Mutating a minibinder against a 4'-phosphopantetheinyl transferase

The target is a 4'-phosphopantetheinyl transferase family protein from Flavobacteriaceae.

Target sequence: MIGTYYARISREYHDELIQRFLRDFSKEFQYKILNYRRWQDAQLSLLGRLLLKQGLKDLHNIPTNKNLDIQYSDYNKPYLVNEFLKFSISHSGNIAVCTITNFNDIGIDIEKMKSVEVSLFKNQMTIFEWKLINNSIDKKNAFYNYWTQKEAVIKANGKGLSIPLTSFEIIDSQVLLNNELYTLKELKIAQDYKCHLAIKGCLNNMVKSPEVRGIDVSFLLFN

Starting binder sequence: VNRFFERFLKFLDSNNFNPEKVEKLTLLFLRFYLRYLDDDDADDDFDDFLNDGFEDFYDYWFDF

Predicted structure:
């Protein structure tokens, strides 16, 4: 089972979200949130964790009335201690997403698509991938399609920035990285956003498409 | 060329980093660029990012 939750930030509810929920997390996380220059970055980061708590409750019957036991790997990947569950968080623009599974290692990446000079990223793509991007009618969409897939794969792998993006190639929504198969799935979150999840193994064994739910900030506060 | 890219290149030139460090910093810069390229008020964040050597992006990348 793979379940994905997303939420948009809200200026109106920002102070209440911080006041109500920030204390439920580690002092290190609290410090990080309180030191963001922009309230948007602080809320995006907090929402990722609140979406995780909501998804654990709704999909896996895990109570959210106490602190989650989240540790960090040697590569700084957050994980749940003493749970079979895997999760990944991402945010961009005004949207945060969190995906949760009991199946295998998972990663997610969301990006608000902007008018970017895609040639700056040529060296982050394989020769074949770059050829497809450069020959596309809509180069921006093609770039974000490949970029979010690559970022999702390295998040799922969990070794982070130690993995060169050119060391693996995306072929038919699949990646072979160090003899491990990863399957990619596009998630339609919002207009002008590109979002992919990556899961270790074959997604066809999952039986159904990943579930995607939008959550209003007001629901997190009042329900 | 984007104003952050010019400043990043000057930062690299001023510090004489080894090639491995340059490659890592370039990737981190590209991620900053994607996140903030349209934000008019990002100059202070970019200054902080350069002064920190991109360590905040490196440490929390899985959350982005």

Every structure and binding outcome described here is predicted by computation rather than measured.

Trial 1. Q: What happens with alanine in place of Arg35, in the binder's second helix? A: Predicted binding is essentially unchanged. The arginine's hydrogen bonds to target His91 disappear, while the bond to target Lys114 survives because it comes from the binder's backbone. The side chain seems to add little overall, however well connected it looks. The starting design remains the baseline.

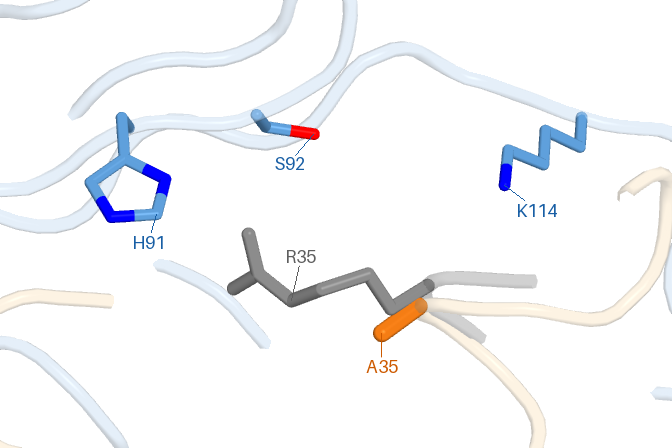
Alanine in place of Arg35 near target His91 and Lys114, with the old side chain gray, the new one orange and target residues blue. These views use one predicted model apiece and draw its polar contacts as dashes; a bond that most other predictions lack is treated as absent in the text.

Trial 2. Q: What about tyrosine in place of both Trp61 and Phe62, in the binder's fourth helix? A: There is no clear predicted gain or loss. Tyr61 keeps the hydrogen bond to target Glu151 and most of the tryptophan's packing. Tyr62 still lies against target Asn76, Lys77 and Pro78, and adds hydrogen bonds to the backbone of Gly158 and Gly160. These aromatic rings appear to stand in for the originals, and the baseline stays.

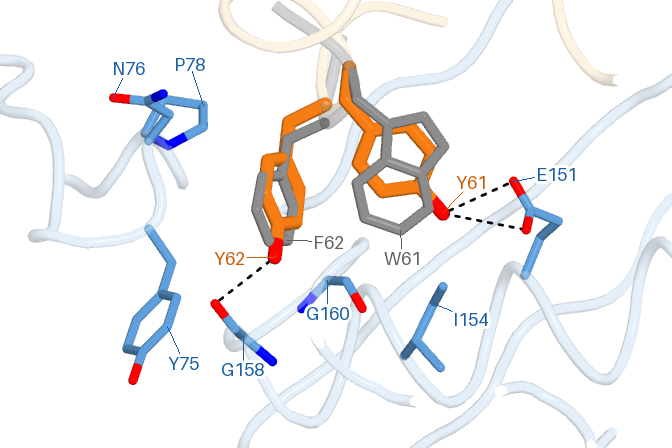
Tyrosine in place of Trp61 and Phe62, with target Asn76, Pro78, Glu151, Gly158 and Gly160.

Trial 3. Q: How does the binder fare with arginine in place of Tyr33, in its second helix? A: It is predicted to bind far more weakly. The tyrosine rests on a hydrophobic patch formed by target Val116, Leu120 and Phe121, whereas arginine only grazes Leu120. A flexible, charged side chain is probably a poor cover for this greasy surface. The mutation is dropped.

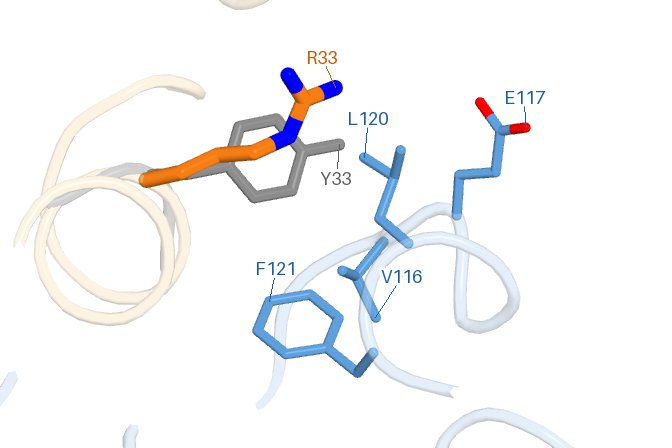
Arginine in place of Tyr33, beside target Val116, Leu120 and Phe121.

Trial 4. Q: And tyrosine in place of Leu34, the next binder residue along? A: The predicted loss is large, and leucine stays. Leu34 nestles among target Val116, Phe121, Phe143, Tyr144 and Trp147, with its backbone hydrogen-bonded to Lys114. The mutant cannot be placed reliably on the target, so there are no new contacts to inspect. Plausibly, the pocket cannot accommodate a larger ring with a polar tip.

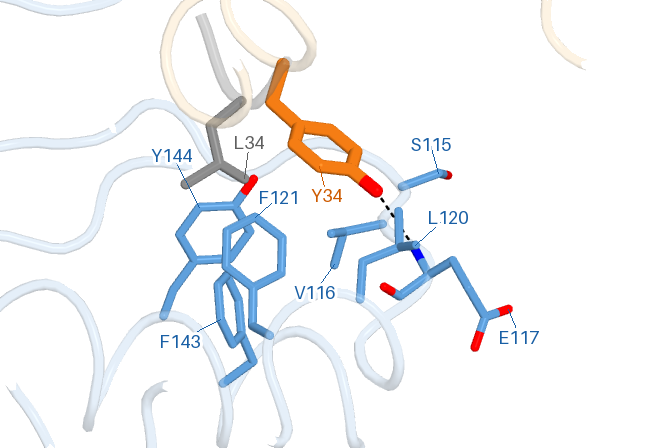
Tyrosine in place of Leu34, with target Val116, Phe121, Phe143 and Tyr144.

Trial 5. Q: What follows from arginine in place of Tyr33 together with asparagine in place of Tyr60, in the binder's fourth helix? A: Predicted binding is greatly reduced. Arg33 again gives up most of the hydrophobic patch, while Asn60 hydrogen-bonds to target Lys32, against which the tyrosine lay. Since Arg33 alone produces a large loss, it is the likely cause here. Neither mutation is kept.

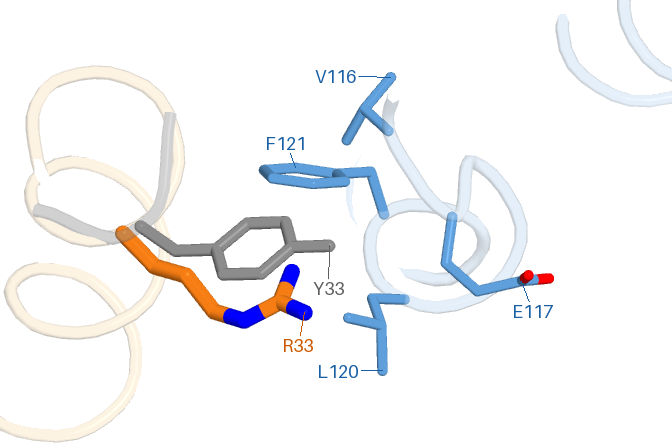
Arginine in place of Tyr33, with target Val116, Glu117, Leu120 and Phe121.

Trial 6. Q: What comes of phenylalanine in place of Asp41, in a binder loop, plus leucine in place of Phe62? A: Predicted binding stays about the same, as does the baseline. Binder Asp41 has no lasting contact with the target, and phenylalanine merely brushes target Arg38. Leu62 keeps target Asn76 but loses the ring's other contacts, including Pro78 and Lys155. That broad packing may matter less than it appears to, though the two mutations are not separated.

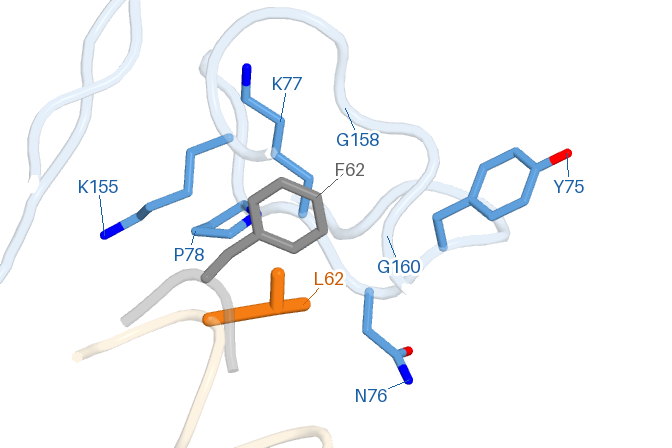
Leucine in place of Phe62, near target Asn76, Lys77, Pro78 and Lys155.

Trial 7. Q: What does methionine in place of Phe64, the binder's last residue, do? A: It brings a predicted gain and joins the baseline. The backbone hydrogen bonds to target Ser90 and His91 persist, while the ring's packing against His91 goes. Elsewhere, binder Lys24 meets target Leu161, binder Tyr33 bonds to the backbone of target Glu117, and binder Arg35 forms a salt bridge with target Asp41. A flexible end may let the binder settle better, but the local contacts do not explain the gain.

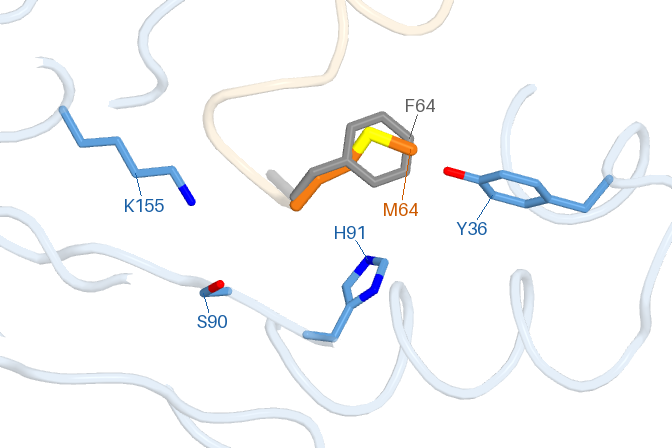
Methionine in place of Phe64, beside target Ser90 and His91.

Trial 8. Q: What if the binder has alanine in place of Tyr33 and glutamate in place of Tyr60? A: Predicted binding is reduced, and both are discarded. Ala33 loses the hydrophobic patch and the bond to target Glu117. Glu60 stays against target Lys32 and adds a hydrogen bond to target Tyr36. The missing ring at position 33 is the likelier cause, although this trial does not isolate it.

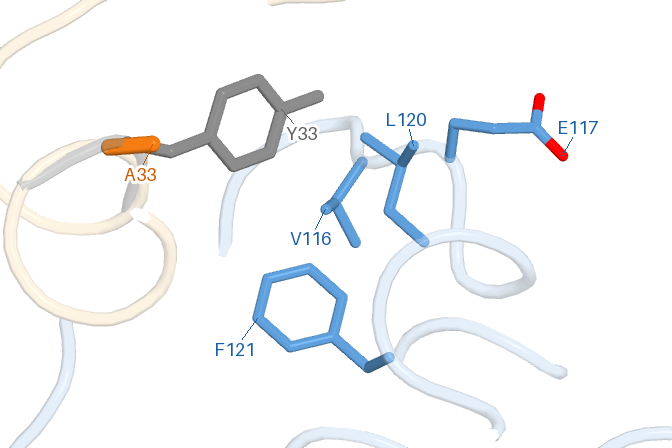
Alanine in place of Tyr33, with target Val116, Glu117, Leu120 and Phe121.

Trial 9. Q: How about tryptophan in place of Tyr33, with serine in place of Asp38 in the binder loop that follows? A: This design is predicted to bind more weakly. Trp33 reaches target Val116 and Leu120 but loses Phe121 and the bond to Glu117. Ser38 gives up the aspartate's salt bridge with target Lys114. Either an ill-fitting ring or the lost charge pair could be responsible, and neither mutation goes forward.

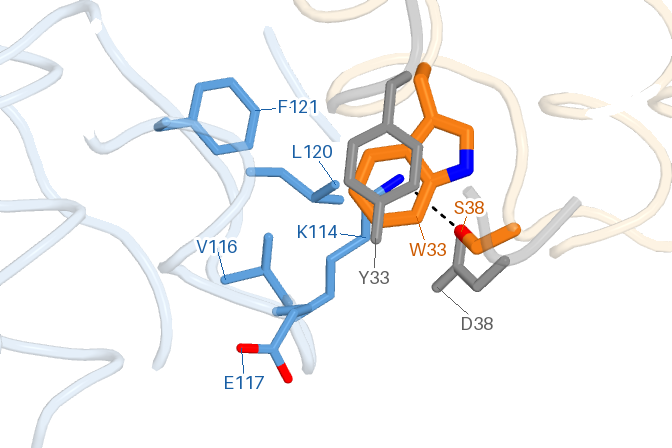
Tryptophan in place of Tyr33 and serine in place of Asp38, with target Lys114, Val116, Leu120 and Phe121.

Trial 10. Q: What is the effect of serine in place of both Tyr33 and Asp63, the latter in the binder's fourth helix? A: The result is a predicted loss, so the baseline holds. Ser33 makes only glancing contact with target Phe121. Ser63 keeps the backbone bond to target His91 but loses the salt bridges to Lys32 and Arg49. Both could contribute, though uncovering the hydrophobic patch fits the earlier losses.

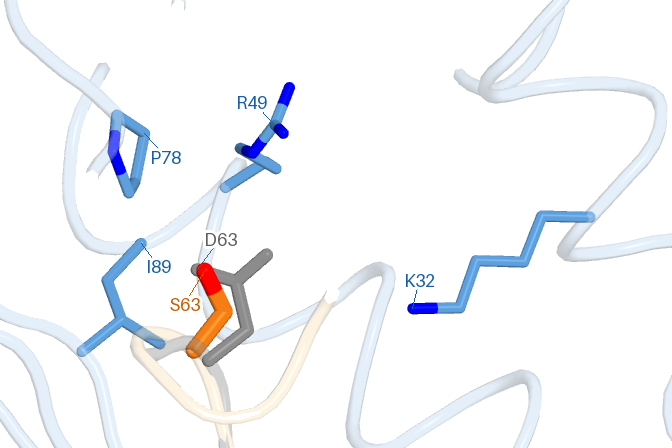
Serine in place of Asp63, near target Lys32 and Arg49.

Trial 11. Q: What does tyrosine in place of Phe62 do on its own? A: Predicted binding is effectively unchanged, and the binder keeps phenylalanine. The ring retains most of its packing, and hydrogen bonds again form to the backbone of target Gly158 and Gly160. A hydroxyl must shed water to make such bonds, which may cancel their benefit.

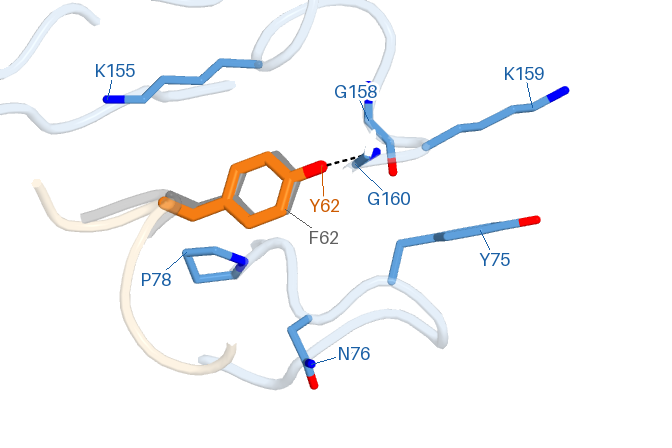
Tyrosine in place of Phe62, with target Asn76, Pro78, Gly158 and Gly160.

Trial 12. Q: And tyrosine in place of Asp63? A: Predicted binding is about level with the baseline, which stays. The binder trades its salt bridges to target Lys32 and Arg49, and its backbone bond to His91, for packing against Arg49, Tyr72, Pro78 and Ile89 and a hydrogen bond to Tyr72. Negative charge seems dispensable here, at least when other contacts replace it.

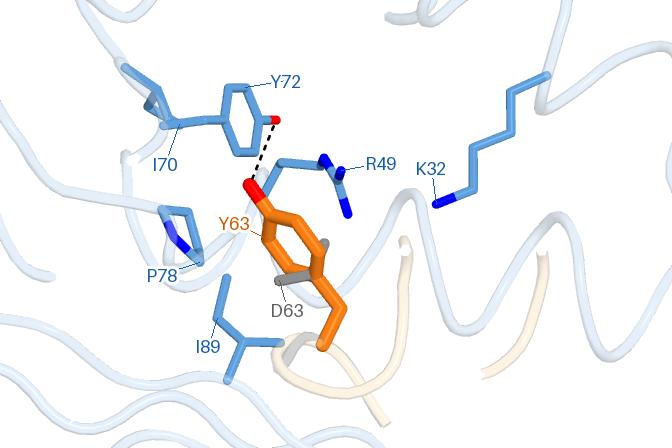
Tyrosine in place of Asp63, among target Arg49, Tyr72, Pro78 and Ile89.

Trial 13. Q: What happens with arginine in place of Glu23 and valine in place of Leu27, both in the binder's second helix? A: Predicted binding is improved, and both enter the baseline. Where glutamate hardly reaches target Pro164, Arg23 lies against it and hydrogen-bonds to the backbone of Leu161. Val27 keeps target Leu161 and exchanges Trp147 for Leu165. Arginine's reach and hydrogen-bond donors may suit this target loop, as may valine's compact hydrophobic shape, but the credit cannot be divided.

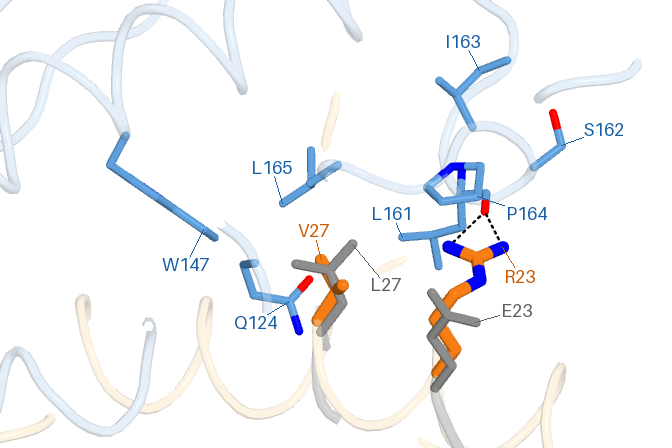
Arginine in place of Glu23 and valine in place of Leu27, with target Trp147, Leu161, Pro164 and Leu165.

Trial 14. Q: How does the binder respond to arginine in place of Leu34? A: Predicted binding is sharply reduced, and the mutation is set aside. Arg34 forms salt bridges with target Glu111 and Glu151 and still touches Trp147, but leaves Val116, Phe121, Phe143 and Tyr144 and loses the backbone bond to Lys114. Taken with the tyrosine result, this suggests a pocket that needs a modest, nonpolar side chain, for which new charge pairs are no substitute.

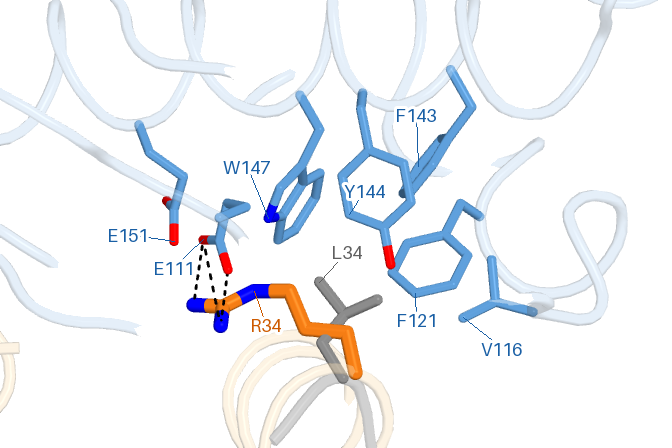
Arginine in place of Leu34, with target Glu111, Phe121, Trp147 and Glu151.

Trial 15. Q: What about tyrosine in place of Phe62 combined with glutamate in place of Asp63? A: Neither a gain nor a loss is predicted, so the baseline is retained. Binder Tyr62 repeats its bonds to the target glycines. The longer Glu63 preserves the salt bridge to target Arg49 and the backbone bond to His91, and also touches Pro78 and Ile89. Extra contacts in this region again seem to count for little.

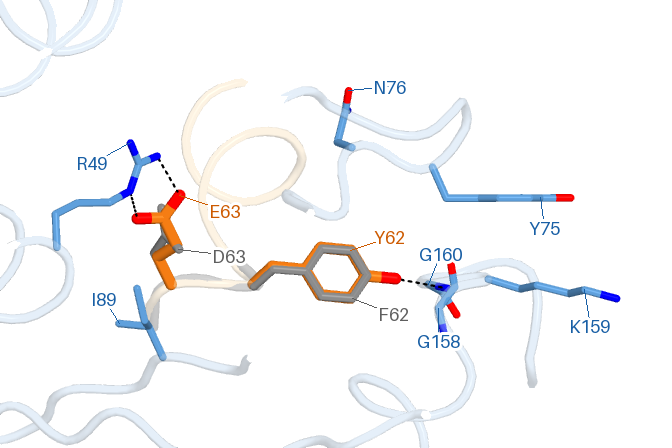
Tyrosine in place of Phe62 and glutamate in place of Asp63, with target Arg49, Ile89, Gly158 and Gly160.

Trial 16. Q: What results from valine in place of Leu28, in the binder's second helix, and tyrosine in place of Asp45, in its third? A: Predicted binding is much the same, and neither is adopted. Val28 maintains the contact with target Leu161. Tyr45 replaces a salt bridge to target Arg37 with packing against Arg37 and Arg38. Aromatic rings can lie favorably along arginine side chains, so this may be an even trade.

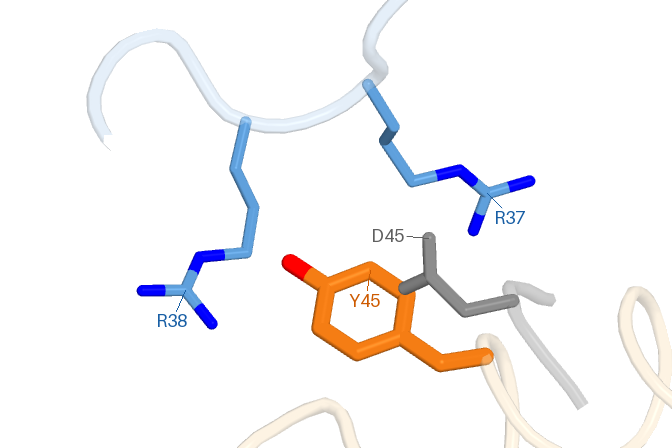
Tyrosine in place of Asp45, beside target Arg37 and Arg38.

The best design is the baseline from trial 13, with arginine in place of Glu23, valine in place of Leu27 and methionine in place of Phe64. It is predicted to bind far more tightly than the starting design, and its interface is modelled with confidence.

Final binder sequence: VNRFFERFLKFLDSNNFNPEKVRKLTVLFLRFYLRYLDDDDADDDFDDFLNDGFEDFYDYWFDM

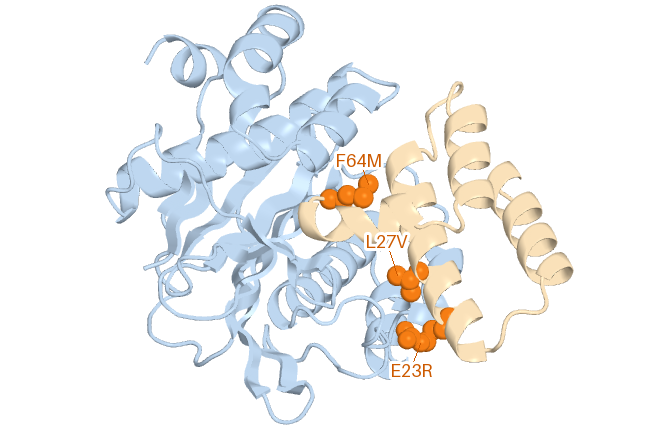
The whole final complex, with the target pale blue, the binder pale orange and the side chains that differ from the start as orange spheres.

What, then, does this target want from a binder? Above all, the predictions favor leucine at binder position 34, in the pocket lined by target Val116, Phe121, Phe143, Tyr144 and Trp147, and tyrosine at position 33, over target Val116, Leu120 and Phe121. Every trial that replaces either gives a predicted loss. Arginine at either position and tyrosine at 34 are the clearest things to avoid. Alanine, serine and tryptophan at 33 also look unfavorable, though each appears only alongside another mutation.

The predictions also favor methionine over phenylalanine at binder position 64, and the pairing of a long, positively charged arginine at 23 with a small, hydrophobic valine at 27, against the target loop from Leu161 to Leu165. Binder positions 28, 35, 41, 45 and 61 to 63 appear more forgiving, accepting various side chains with little predicted change. Added hydrogen bonds and salt bridges do not by themselves promise a predicted gain, least of all when they come at the expense of the hydrophobic fit at positions 33 and 34.